A protein surface that mixes acidic and basic side chains with nonpolar ones sets a chemical problem: a binder must cover the greasy parts while leaving each charge either a partner or access to water. Here that surface is formed by helices, strands and loops of a DUF1330 domain-containing protein, and the binder is a 93-residue miniprotein. Every structure and binding outcome below is computed, not measured.

Target sequence: MNNTQNPSYLVIRVRPDIEEEIDQYFSDVIKAATSKGAKLLGLERSSNVVIYEKGSIPFSTLILKWPEGQSISIDFWKSQIHKNIFNQLSIVFKKNIIAFTAEGLPDKGLIGDPIPTIASYEFNTSEVNSNKFILIIDGTVTKPKVIDKYREILFDIMQEQKSYYIVLTASEGIKMLHGKWNEDIFAISLWKSKKSVNDFWYGEKYQKTAIPLRIGAGEFTVIGFC

Starting binder: MEEFEPRDVLEFLRAVAELKPGRSASVDLEAGGYRKQLSGRIDPEENEVVLKGLPRRLFEGKDVQYSSSGYAFLTPEQFRALIREVEEEAARR

Predicted starting complex, target first:
Amino acid sequence: MNNTQNPSYLVIRVRPDIEEEIDQYFSDVIKAATSKGAKLLGLERSSNVVIYEKGSIPFSTLILKWPEGQSISIDFWKSQIHKNIFNQLSIVFKKNIIAFTAEGLPDKGLIGDPIPTIASYEFNTSEVNSNKFILIIDGTVTKPKVIDKYREILFDIMQEQKSYYIVLTASEGIKMLHGKWNEDIFAISLWKSKKSVNDFWYGEKYQKTAIPLRIGAGEFTVIGFC
Amino acid sequence: MEEFEPRDVLEFLRAVAELKPGRSASVDLEAGGYRKQLSGRIDPEENEVVLKGLPRRLFEGKDVQYSSSGYAFLTPEQFRALIREVEEEAARR
Repeated sequence: MNNTQNPSYLVIRVRPDIEEEIDQYFSDVIKAATSKGAKLLGLERSSNVVIYEKGSIPFSTLILKWPEGQSISIDFWKSQIHKNIFNQLSIVFKKNIIAFTAEGLPDKGLIGDPIPTIASYEFNTSEVNSNKFILIIDGTVTKPKVIDKYREILFDIMQEQKSYYIVLTASEGIKMLHGKWNEDIFAISLWKSKKSVNDFWYGEKYQKTAIPLRIGAGEFTVIGFC
Repeated sequence: MEEFEPRDVLEFLRAVAELKPGRSASVDLEAGGYRKQLSGRIDPEENEVVLKGLPRRLFEGKDVQYSSSGYAFLTPEQFRALIREVEEEAARR
């Protein structure tokens, strides 16, 4: 099928207590997925992530991008090549995997209403590969209307830092493949560097204008890595 | 309801309709090789039914508040209208 759909992201998380099989599984999945047209967006072990906010214990994380909708990510997960890799895993290891696809934003920005418009930069993979920092946010929201106000301020700050989301979604854009994800929001943003994230996260503008709205409106986990 | 069987959504909505105020219900539905969670609760202070997980398209063109966190806020009348709409879709199958 030849259509221009939003990119999709296969997200595979493994709880940090299961170390012996992680490297083999991630290596095998990356090899299989890239043979099917995926690009490796990010890979990091839980012990190496940068923790900005912790609502739960961070996971070892693999993120794979397809340029075409979520059906391709789902088809890969269901494919014989992935099943062969997955079925060799121990039952204990399988119980510690959380896997889902996330709907990505269009490469040129958000399409539609009523989430505030976020400019996304055209992405030239040959020019940005070595200087990116990935920020991943998920969590539960207890005061959705307050979080909407928070996001308006957040988007203004991110635009000033020339960062952008590649995933900004609620449960509507999440399709579960294995395990459970019982959160309200999931977001992935790209930044020029860890310094850019730190300048934003620890910066006076964010801390004074955005954080007060966030406190008490939800519980989030925010981690980053290259 | 492209991704879900209308009868499964209807069963969920009816379960939400029977909730006591301040209580919630959720269900995991299977569709096309993946799972999605629906949840709902009754907010007695705002006299609203609060739903999560249903596609945004279901509420477009209606006077229904929909947050960026994926929550739809329906009056009791809007909620009853939603149930009727899904009942009609289920009957077409």

Each round alters the current lead, the best design so far, and is judged against it.

Problem. In round 1, the binder's Tyr34, a strand residue lying against the target's Ile74 and Lys175, changes to Asp, and loop residue Ser69, which touches the target's Val141, changes to His. How does the design respond?

Solution. Predicted binding is greatly reduced, and the starting design stays. No reliable pose emerges. Asp may suit nonpolar Ile74 poorly, or His may crowd its neighbors, but the two effects cannot be separated.

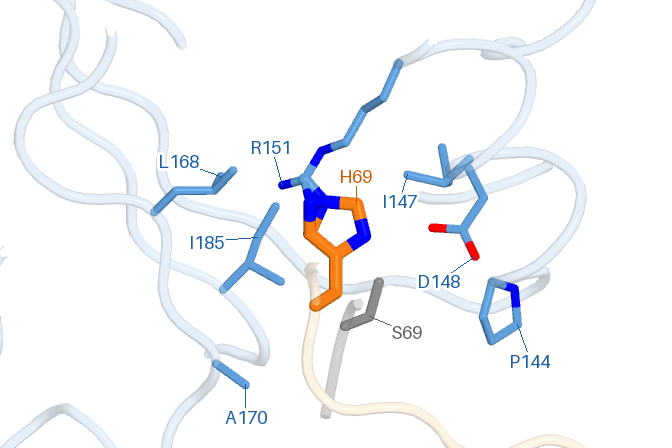
Ser69 to His near the target's Pro144, Asp148 and Arg151, with the old side chain gray, the new one orange and target residues blue. These views use one predicted model apiece and draw its polar contacts as dashes; the text counts only contacts that most of the models share.

Problem. Round 2 changes Tyr71 to Phe on a binder strand. The tyrosine rests on the target's Pro144 and Asp184 and hydrogen-bonds to the latter. What does removing its hydroxyl do?

Solution. Predicted binding is improved, and Phe71 enters the current lead. The hydrogen bond disappears, but the ring keeps both neighbors and also reaches the target's Val141. Nonpolar packing appears to matter more here than the polar link.

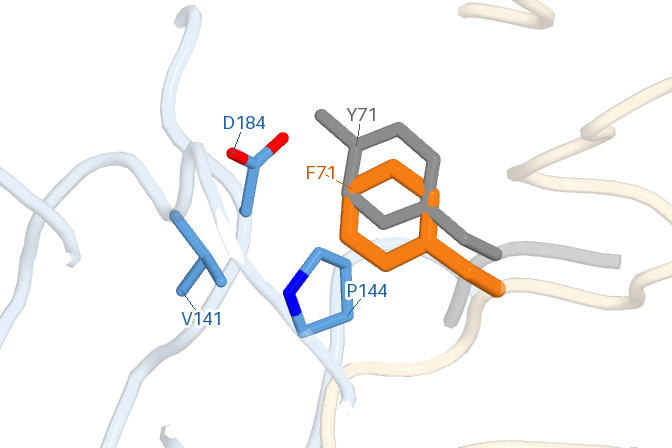
Tyr71 to Phe, with the target's Val141, Pro144 and Asp184.

Problem. Round 3 tries Phe71 to Arg, where the ring meets the target's Val141, Pro144 and Asp184. How does a positive charge fare?

Solution. The substitution is predicted to impair binding severely, so Phe71 stays. The binder cannot be placed with confidence. Although Asp184 offers an opposite charge, a flexible, charged chain is probably a poor cover for valine and proline.

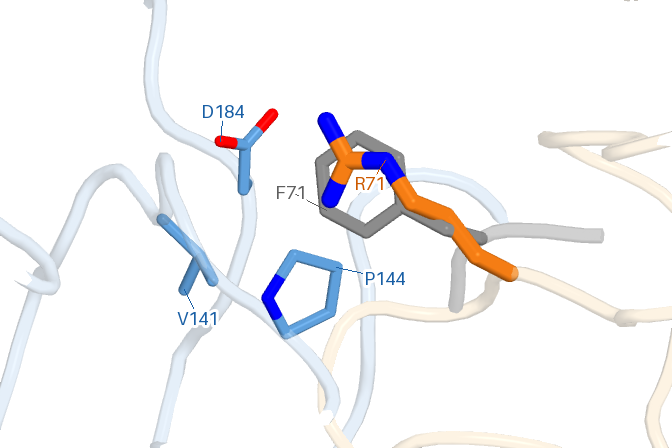
Phe71 to Arg, with the target's Val141, Pro144 and Asp184.

Problem. Round 4 combines two loop substitutions, Arg56 to Val and Ser68 to Gln. Arg56 forms salt bridges with the target's Asp113 and Glu172 and touches Pro114 and Ile115. Ser68 touches Ile115 and hydrogen-bonds to Asp148 and Arg151 through both side chain and backbone. What follows?

Solution. Predicted binding is reduced, and neither is kept. Val56 makes no lasting contact, while Gln68 retains the backbone bonds and leans on Asp148 but loses the side-chain bonds. The pose shifts, costing the binder's Arg35 its backbone bond to the target's Met176, and Glu3 and Lys36 their contacts with Lys175. Either substitution could be responsible.

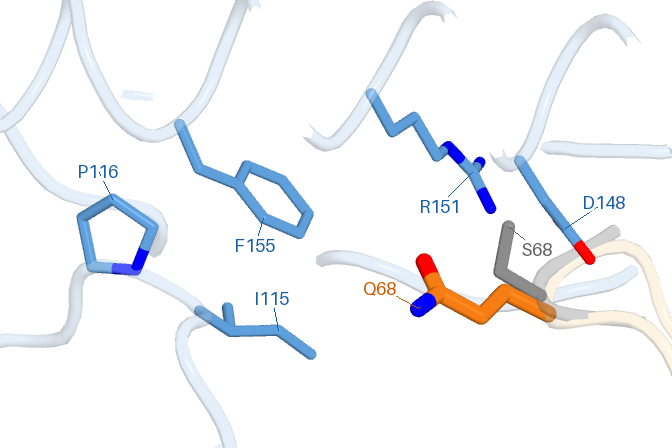
Ser68 to Gln, with the target's Ile115, Asp148 and Arg151.

Problem. Round 5 changes Gln65 to Tyr, at a binder strand position that only grazes the target's Lys145. What does a ring do here?

Solution. It is predicted to improve binding, and Tyr65 is carried forward. The ring lies against Lys145 and the residue hydrogen-bonds to the target's Asp148, although Phe71 loses touch with Val141. Tyrosine plausibly suits this helix because it offers both a flat face for lysine's hydrocarbon chain and a hydroxyl for the acid.

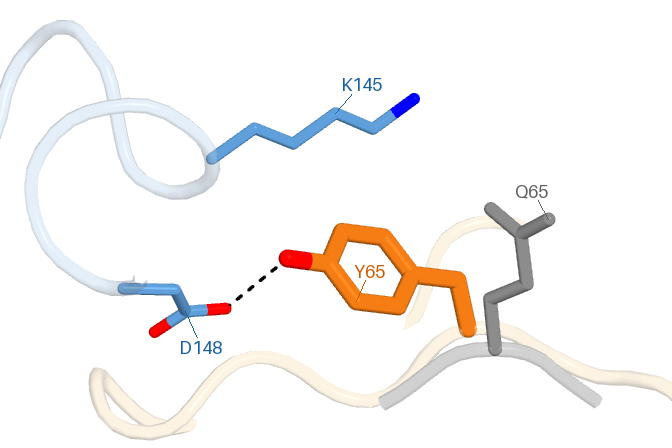
Gln65 to Tyr, with the target's Lys145 and Asp148.

Problem. Round 6 changes Glu48 to Asn. This binder strand residue makes only faint contact with the target's Lys145. Does its charge matter?

Solution. Predicted binding is essentially unchanged, and Glu48 remains. The shorter, neutral Asn has no consistent partner, suggesting that the original contact adds little.

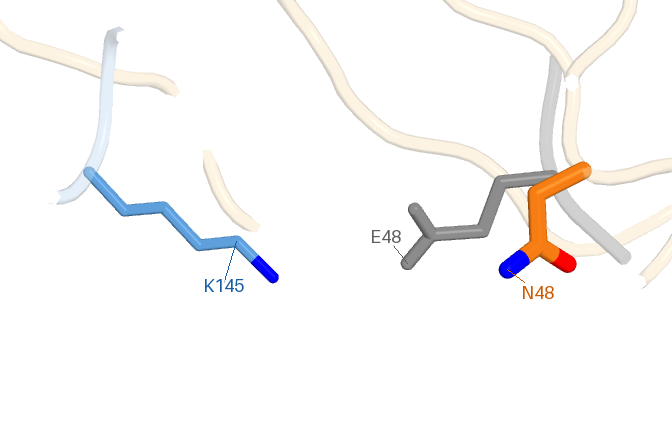
Glu48 to Asn, with the target's Lys145.

Problem. Round 7 pairs Tyr65 to Pro with Phe71 to Lys. Tyr65 engages the target's Lys145 and Asp148, and Phe71 its Pro144 and Asp184. What is the effect?

Solution. Predicted binding falls sharply, and both rings stay. No trustworthy pose is found. Proline lacks the backbone NH that strands use for pairing, and Lys may share the drawbacks of Arg at position 71, but their shares of the loss are unknown.

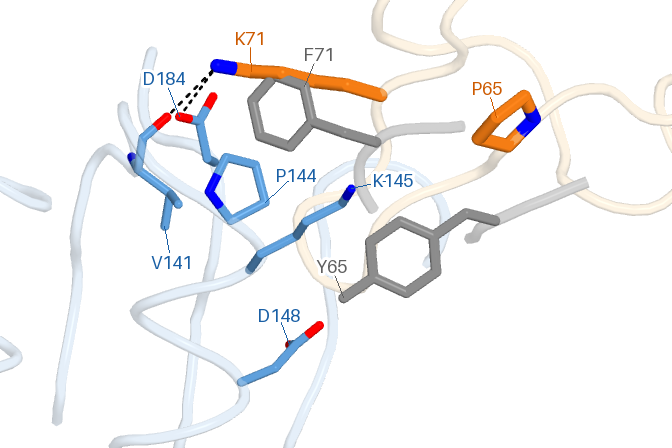
Tyr65 to Pro and Phe71 to Lys, with the target's Pro144, Lys145, Asp148 and Asp184.

Problem. Round 8 changes Glu60 to Gln, in a binder loop with no regular target contact, and Phe73 to Ile, on a strand lying against the target's Pro144 and Lys145. How do they compare with the current lead?

Solution. Predicted binding is about the same, so neither is adopted. Gln60 stays unengaged, and Ile73 covers the same residues as Phe, hinting that an aliphatic chain can serve here. The binder's Ser67 gains contact with Pro144 and Phe71 with Val141, while Arg35 loses Met176 and Gly179.

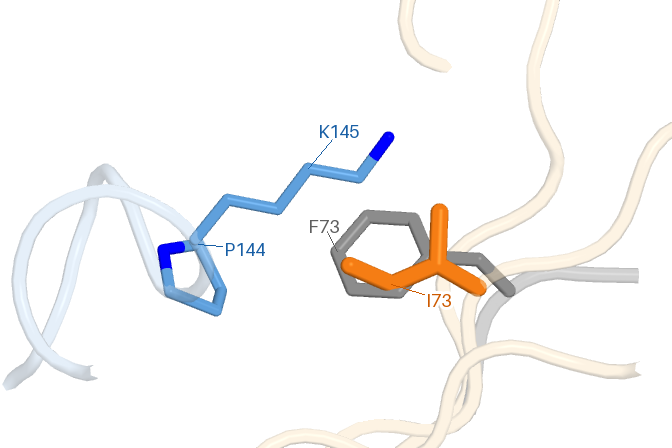
Phe73 to Ile, with the target's Pro144 and Lys145.

Problem. Round 9 tries Arg56 to Met. In the current lead, this loop arginine simply touches the target's Ile115. What happens without its charge?

Solution. The prediction shows no real change in binding, and Arg56 stays. Met settles on the target's neighboring Pro114 instead. A long side chain seems to be enough, charged or not.

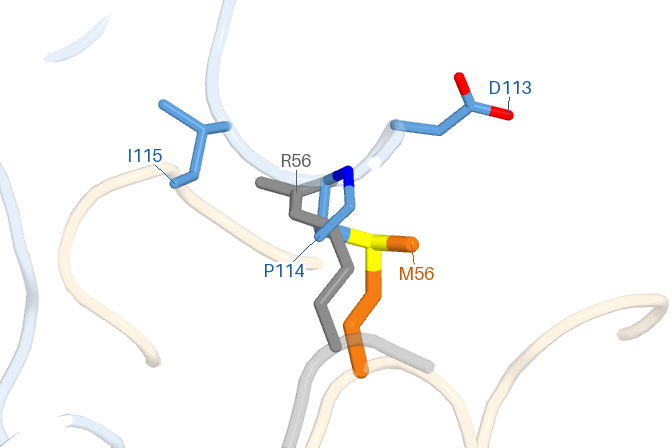
Arg56 to Met, with the target's Asp113, Pro114 and Ile115.

Problem. Round 10 changes Lys36 to Glu on a binder strand. The lysine touches the target's Glu172 and Lys175 and hydrogen-bonds to the Glu172 backbone. What does reversing the charge do?

Solution. Predicted binding holds level, and the current lead stands. Glu36 forms a salt bridge with Lys175 but gives up Glu172, and the binder's Lys52 loses its bond to the target's Glu183 backbone. With both charges nearby, one partner may simply be traded for another.

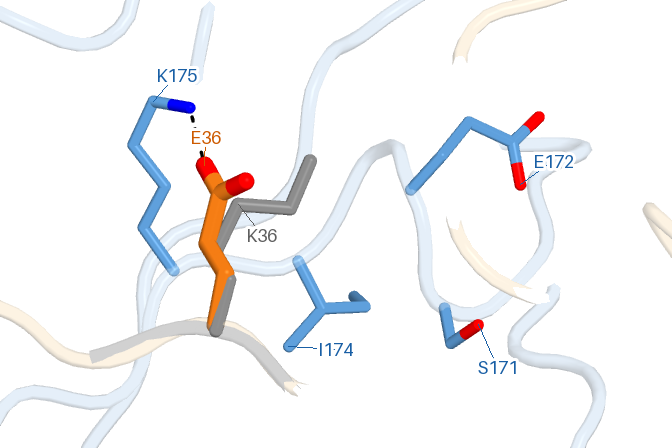
Lys36 to Glu, with the target's Glu172 and Lys175.

Problem. Round 11 changes Glu2 to Tyr, near the binder's N-terminus, where it has no stable target contact. Does a ring alter anything?

Solution. Predicted binding is effectively unchanged, and Glu2 is retained. Tyr2 finds no steady partner either, which probably explains the result. The binder's Arg35 stops resting on the target's Met176, at no evident cost.

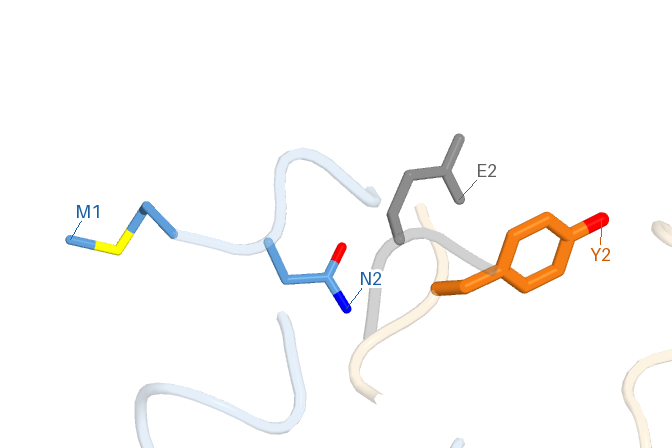
Glu2 to Tyr, with the target's Met1 and Asn2.

Problem. Round 12 combines Lys36 to Tyr with Ser68 to Arg. Lys36 contacts the target's Glu172 and Lys175, while Ser68 hydrogen-bonds to Asp148 and Arg151 and touches the latter. How do larger side chains fare?

Solution. Together they are predicted to improve binding, and both join the current lead. Tyr36 rests on Glu172. Arg68 makes a salt bridge with the target's Asp113, lies along Ile115, Asp148, Arg151 and Phe155, and keeps a backbone bond to Asp148. The pose shifts: the binder's Ser67 meets Pro144 and Ser69 bonds to Arg151, while Arg35 leaves Met176 and Gly179. Arginine's reach is an appealing explanation, but neither substitution is tested alone.

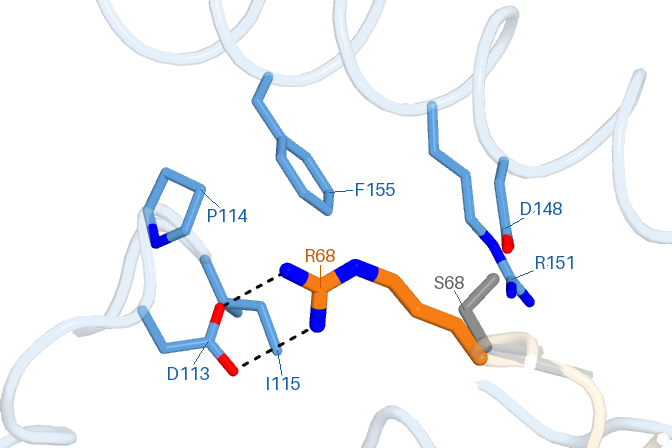
Ser68 to Arg, with the target's Asp113, Ile115, Asp148, Arg151 and Phe155.

Problem. Round 13 changes Arg41 to Lys, at a binder strand position that just brushes the target's Thr142. Does the type of base matter?

Solution. Predicted binding stays much as it is, and Arg41 remains. Lys makes no persistent contact, so this position appears peripheral.

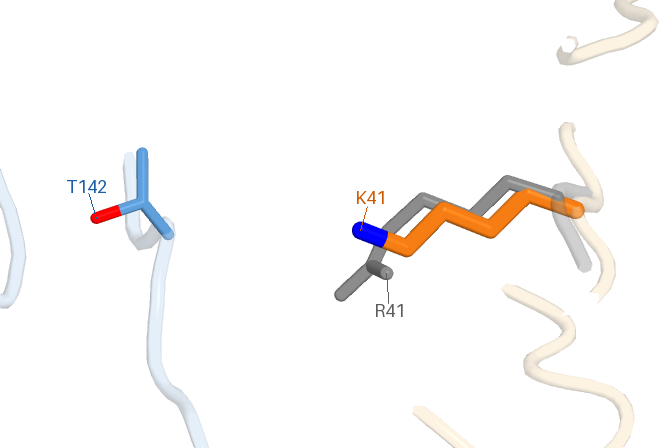
Arg41 to Lys, with the target's Thr142.

Problem. Round 14 pairs Glu2 to Asp with Phe71 to Thr. The binder's Glu2 now forms a salt bridge with the target's Lys175, and Phe71 sits on Pro144 and Asp184. What do smaller side chains do?

Solution. Predicted binding is much reduced, and the pair is dropped. The pose moves, and neither new residue holds a contact. Losing the ring is the likelier cause, given round 3, though the lost salt bridge may contribute.

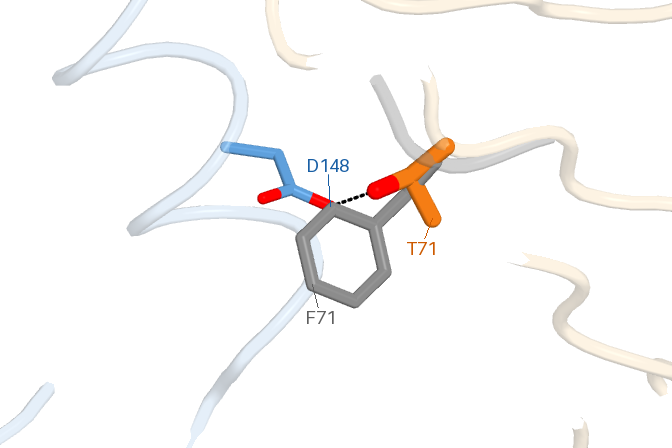
Phe71 to Thr, with the old binder overlaid on the new pose and the target's Asp148 drawn.

Problem. Round 15 changes Arg68 to His. The arginine pairs with the target's Asp113 and contacts Ile115, Asp148, Arg151 and Phe155. How does an imidazole compare?

Solution. It is predicted to impair binding greatly, so Arg68 stays. His hydrogen-bonds to Asp113, touches Ile115 and Arg151, and makes backbone bonds to Asp148 and Arg151, while the binder's Tyr66 gains a bond to Glu172. The salt bridge and the packing on Asp148 and Phe155 vanish, however. Shorter and mostly neutral, His probably lacks both reach and charge.

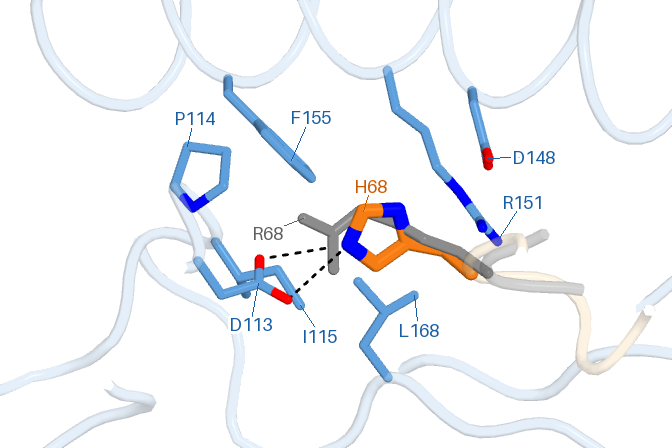
Arg68 to His, with the target's Asp113, Ile115, Arg151 and Phe155.

Problem. Round 16 combines Tyr65 to Pro with Arg68 to Lys. Tyr65 meets the target's Lys145 and Asp148, and Arg68 stretches from Asp148 to Asp113. What results?

Solution. Predicted binding drops steeply, and the current lead is kept. No dependable pose forms. Proline could disrupt the strand, as suspected in round 7, so this says little about Lys68 alone.

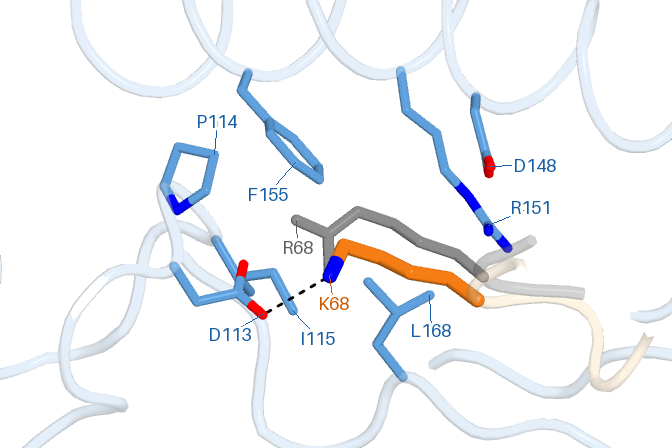
Arg68 to Lys, with the target's Asp113, Asp148, Arg151 and Phe155.

Problem. Round 17 tries Arg68 to Tyr, again replacing the salt bridge partner of the target's Asp113 and the chain beside Ile115, Asp148, Arg151 and Phe155. How does a large neutral ring fare?

Solution. Predicted binding is reduced, though less than with His, and Arg68 remains. Tyr touches all these residues and hydrogen-bonds to Asp113. Elsewhere, the binder's Tyr66 bonds to Glu172, but Ser67 loses Pro144 and Phe71 loses Asp184. Filling the space seems to help, without making up for the charge.

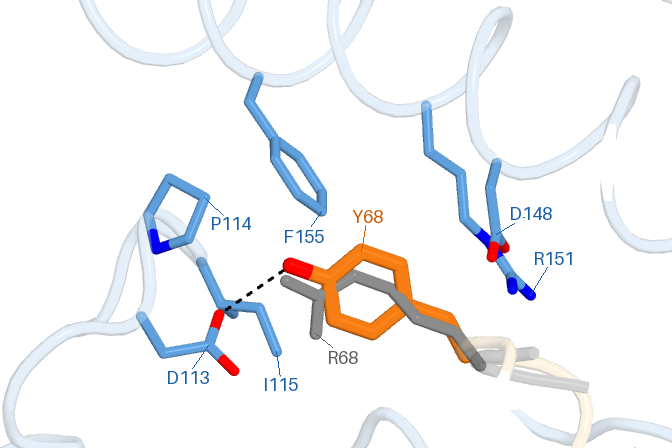
Arg68 to Tyr, with the target's Asp113, Ile115, Arg151 and Phe155.

Problem. Round 18 changes Tyr34 to Phe, where the binder's ring lies against the target's Ile74 and Lys175. What does removing this hydroxyl do?

Solution. Predicted binding is improved, and Phe34 is kept. It touches the same residues, so the contacts do not explain the gain. Possibly the hydroxyl was partly buried without a partner.

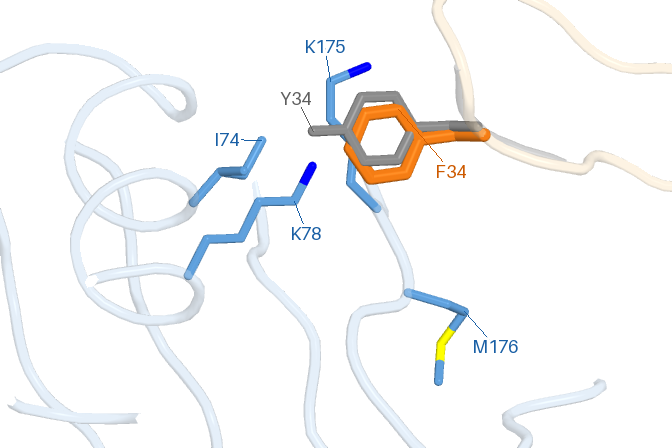
Tyr34 to Phe, with the target's Ile74 and Lys175.

The best design overall carries Phe34, Tyr36, Tyr65, Arg68 and Phe71. Its interface is modelled with confidence, and its predicted binding is far better than that of the start.

Final binder: MEEFEPRDVLEFLRAVAELKPGRSASVDLEAGGFRYQLSGRIDPEENEVVLKGLPRRLFEGKDVYYSRSGFAFLTPEQFRALIREVEEEAARR

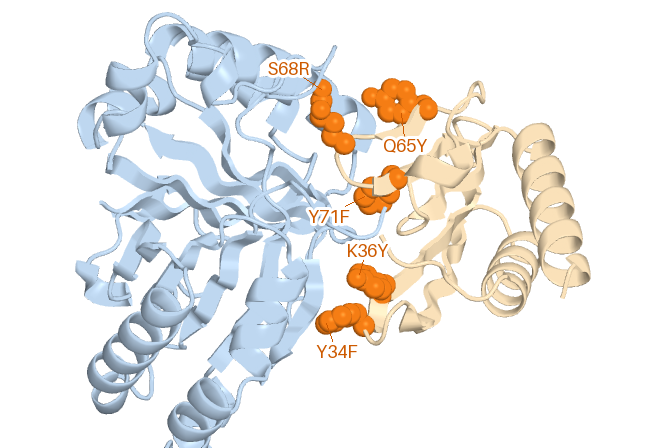
The final complex, with the target pale blue, the binder pale orange and the side chains that differ from the start as orange spheres.

For this target, the predictions favor rings on the binder's strands and a long, positive side chain on a loop. Phe is preferred to Tyr at binder position 71, against the target's Pro144 and Asp184, and at position 34, against Ile74 and Lys175. Tyr65 suits Lys145 and Asp148, while position 73 appears to accept either Phe or Ile over Pro144. Arg68 outperforms His and Tyr, probably by reaching past Ile115 and Phe155 to pair with Asp113. Its companion Tyr36 hydrogen-bonds to Lys175 in the final model, though its own contribution is unknown.

The predictions argue against Arg at position 71 and His or Tyr in place of Arg68. Lys or Thr at 71, Pro at 65, Asp at 34 with His at 69, and Val at 56 with Gln at 68 are also suspect, although each is seen only in a paired substitution. Single changes at positions 2, 41, 48 and 56 make little predicted difference.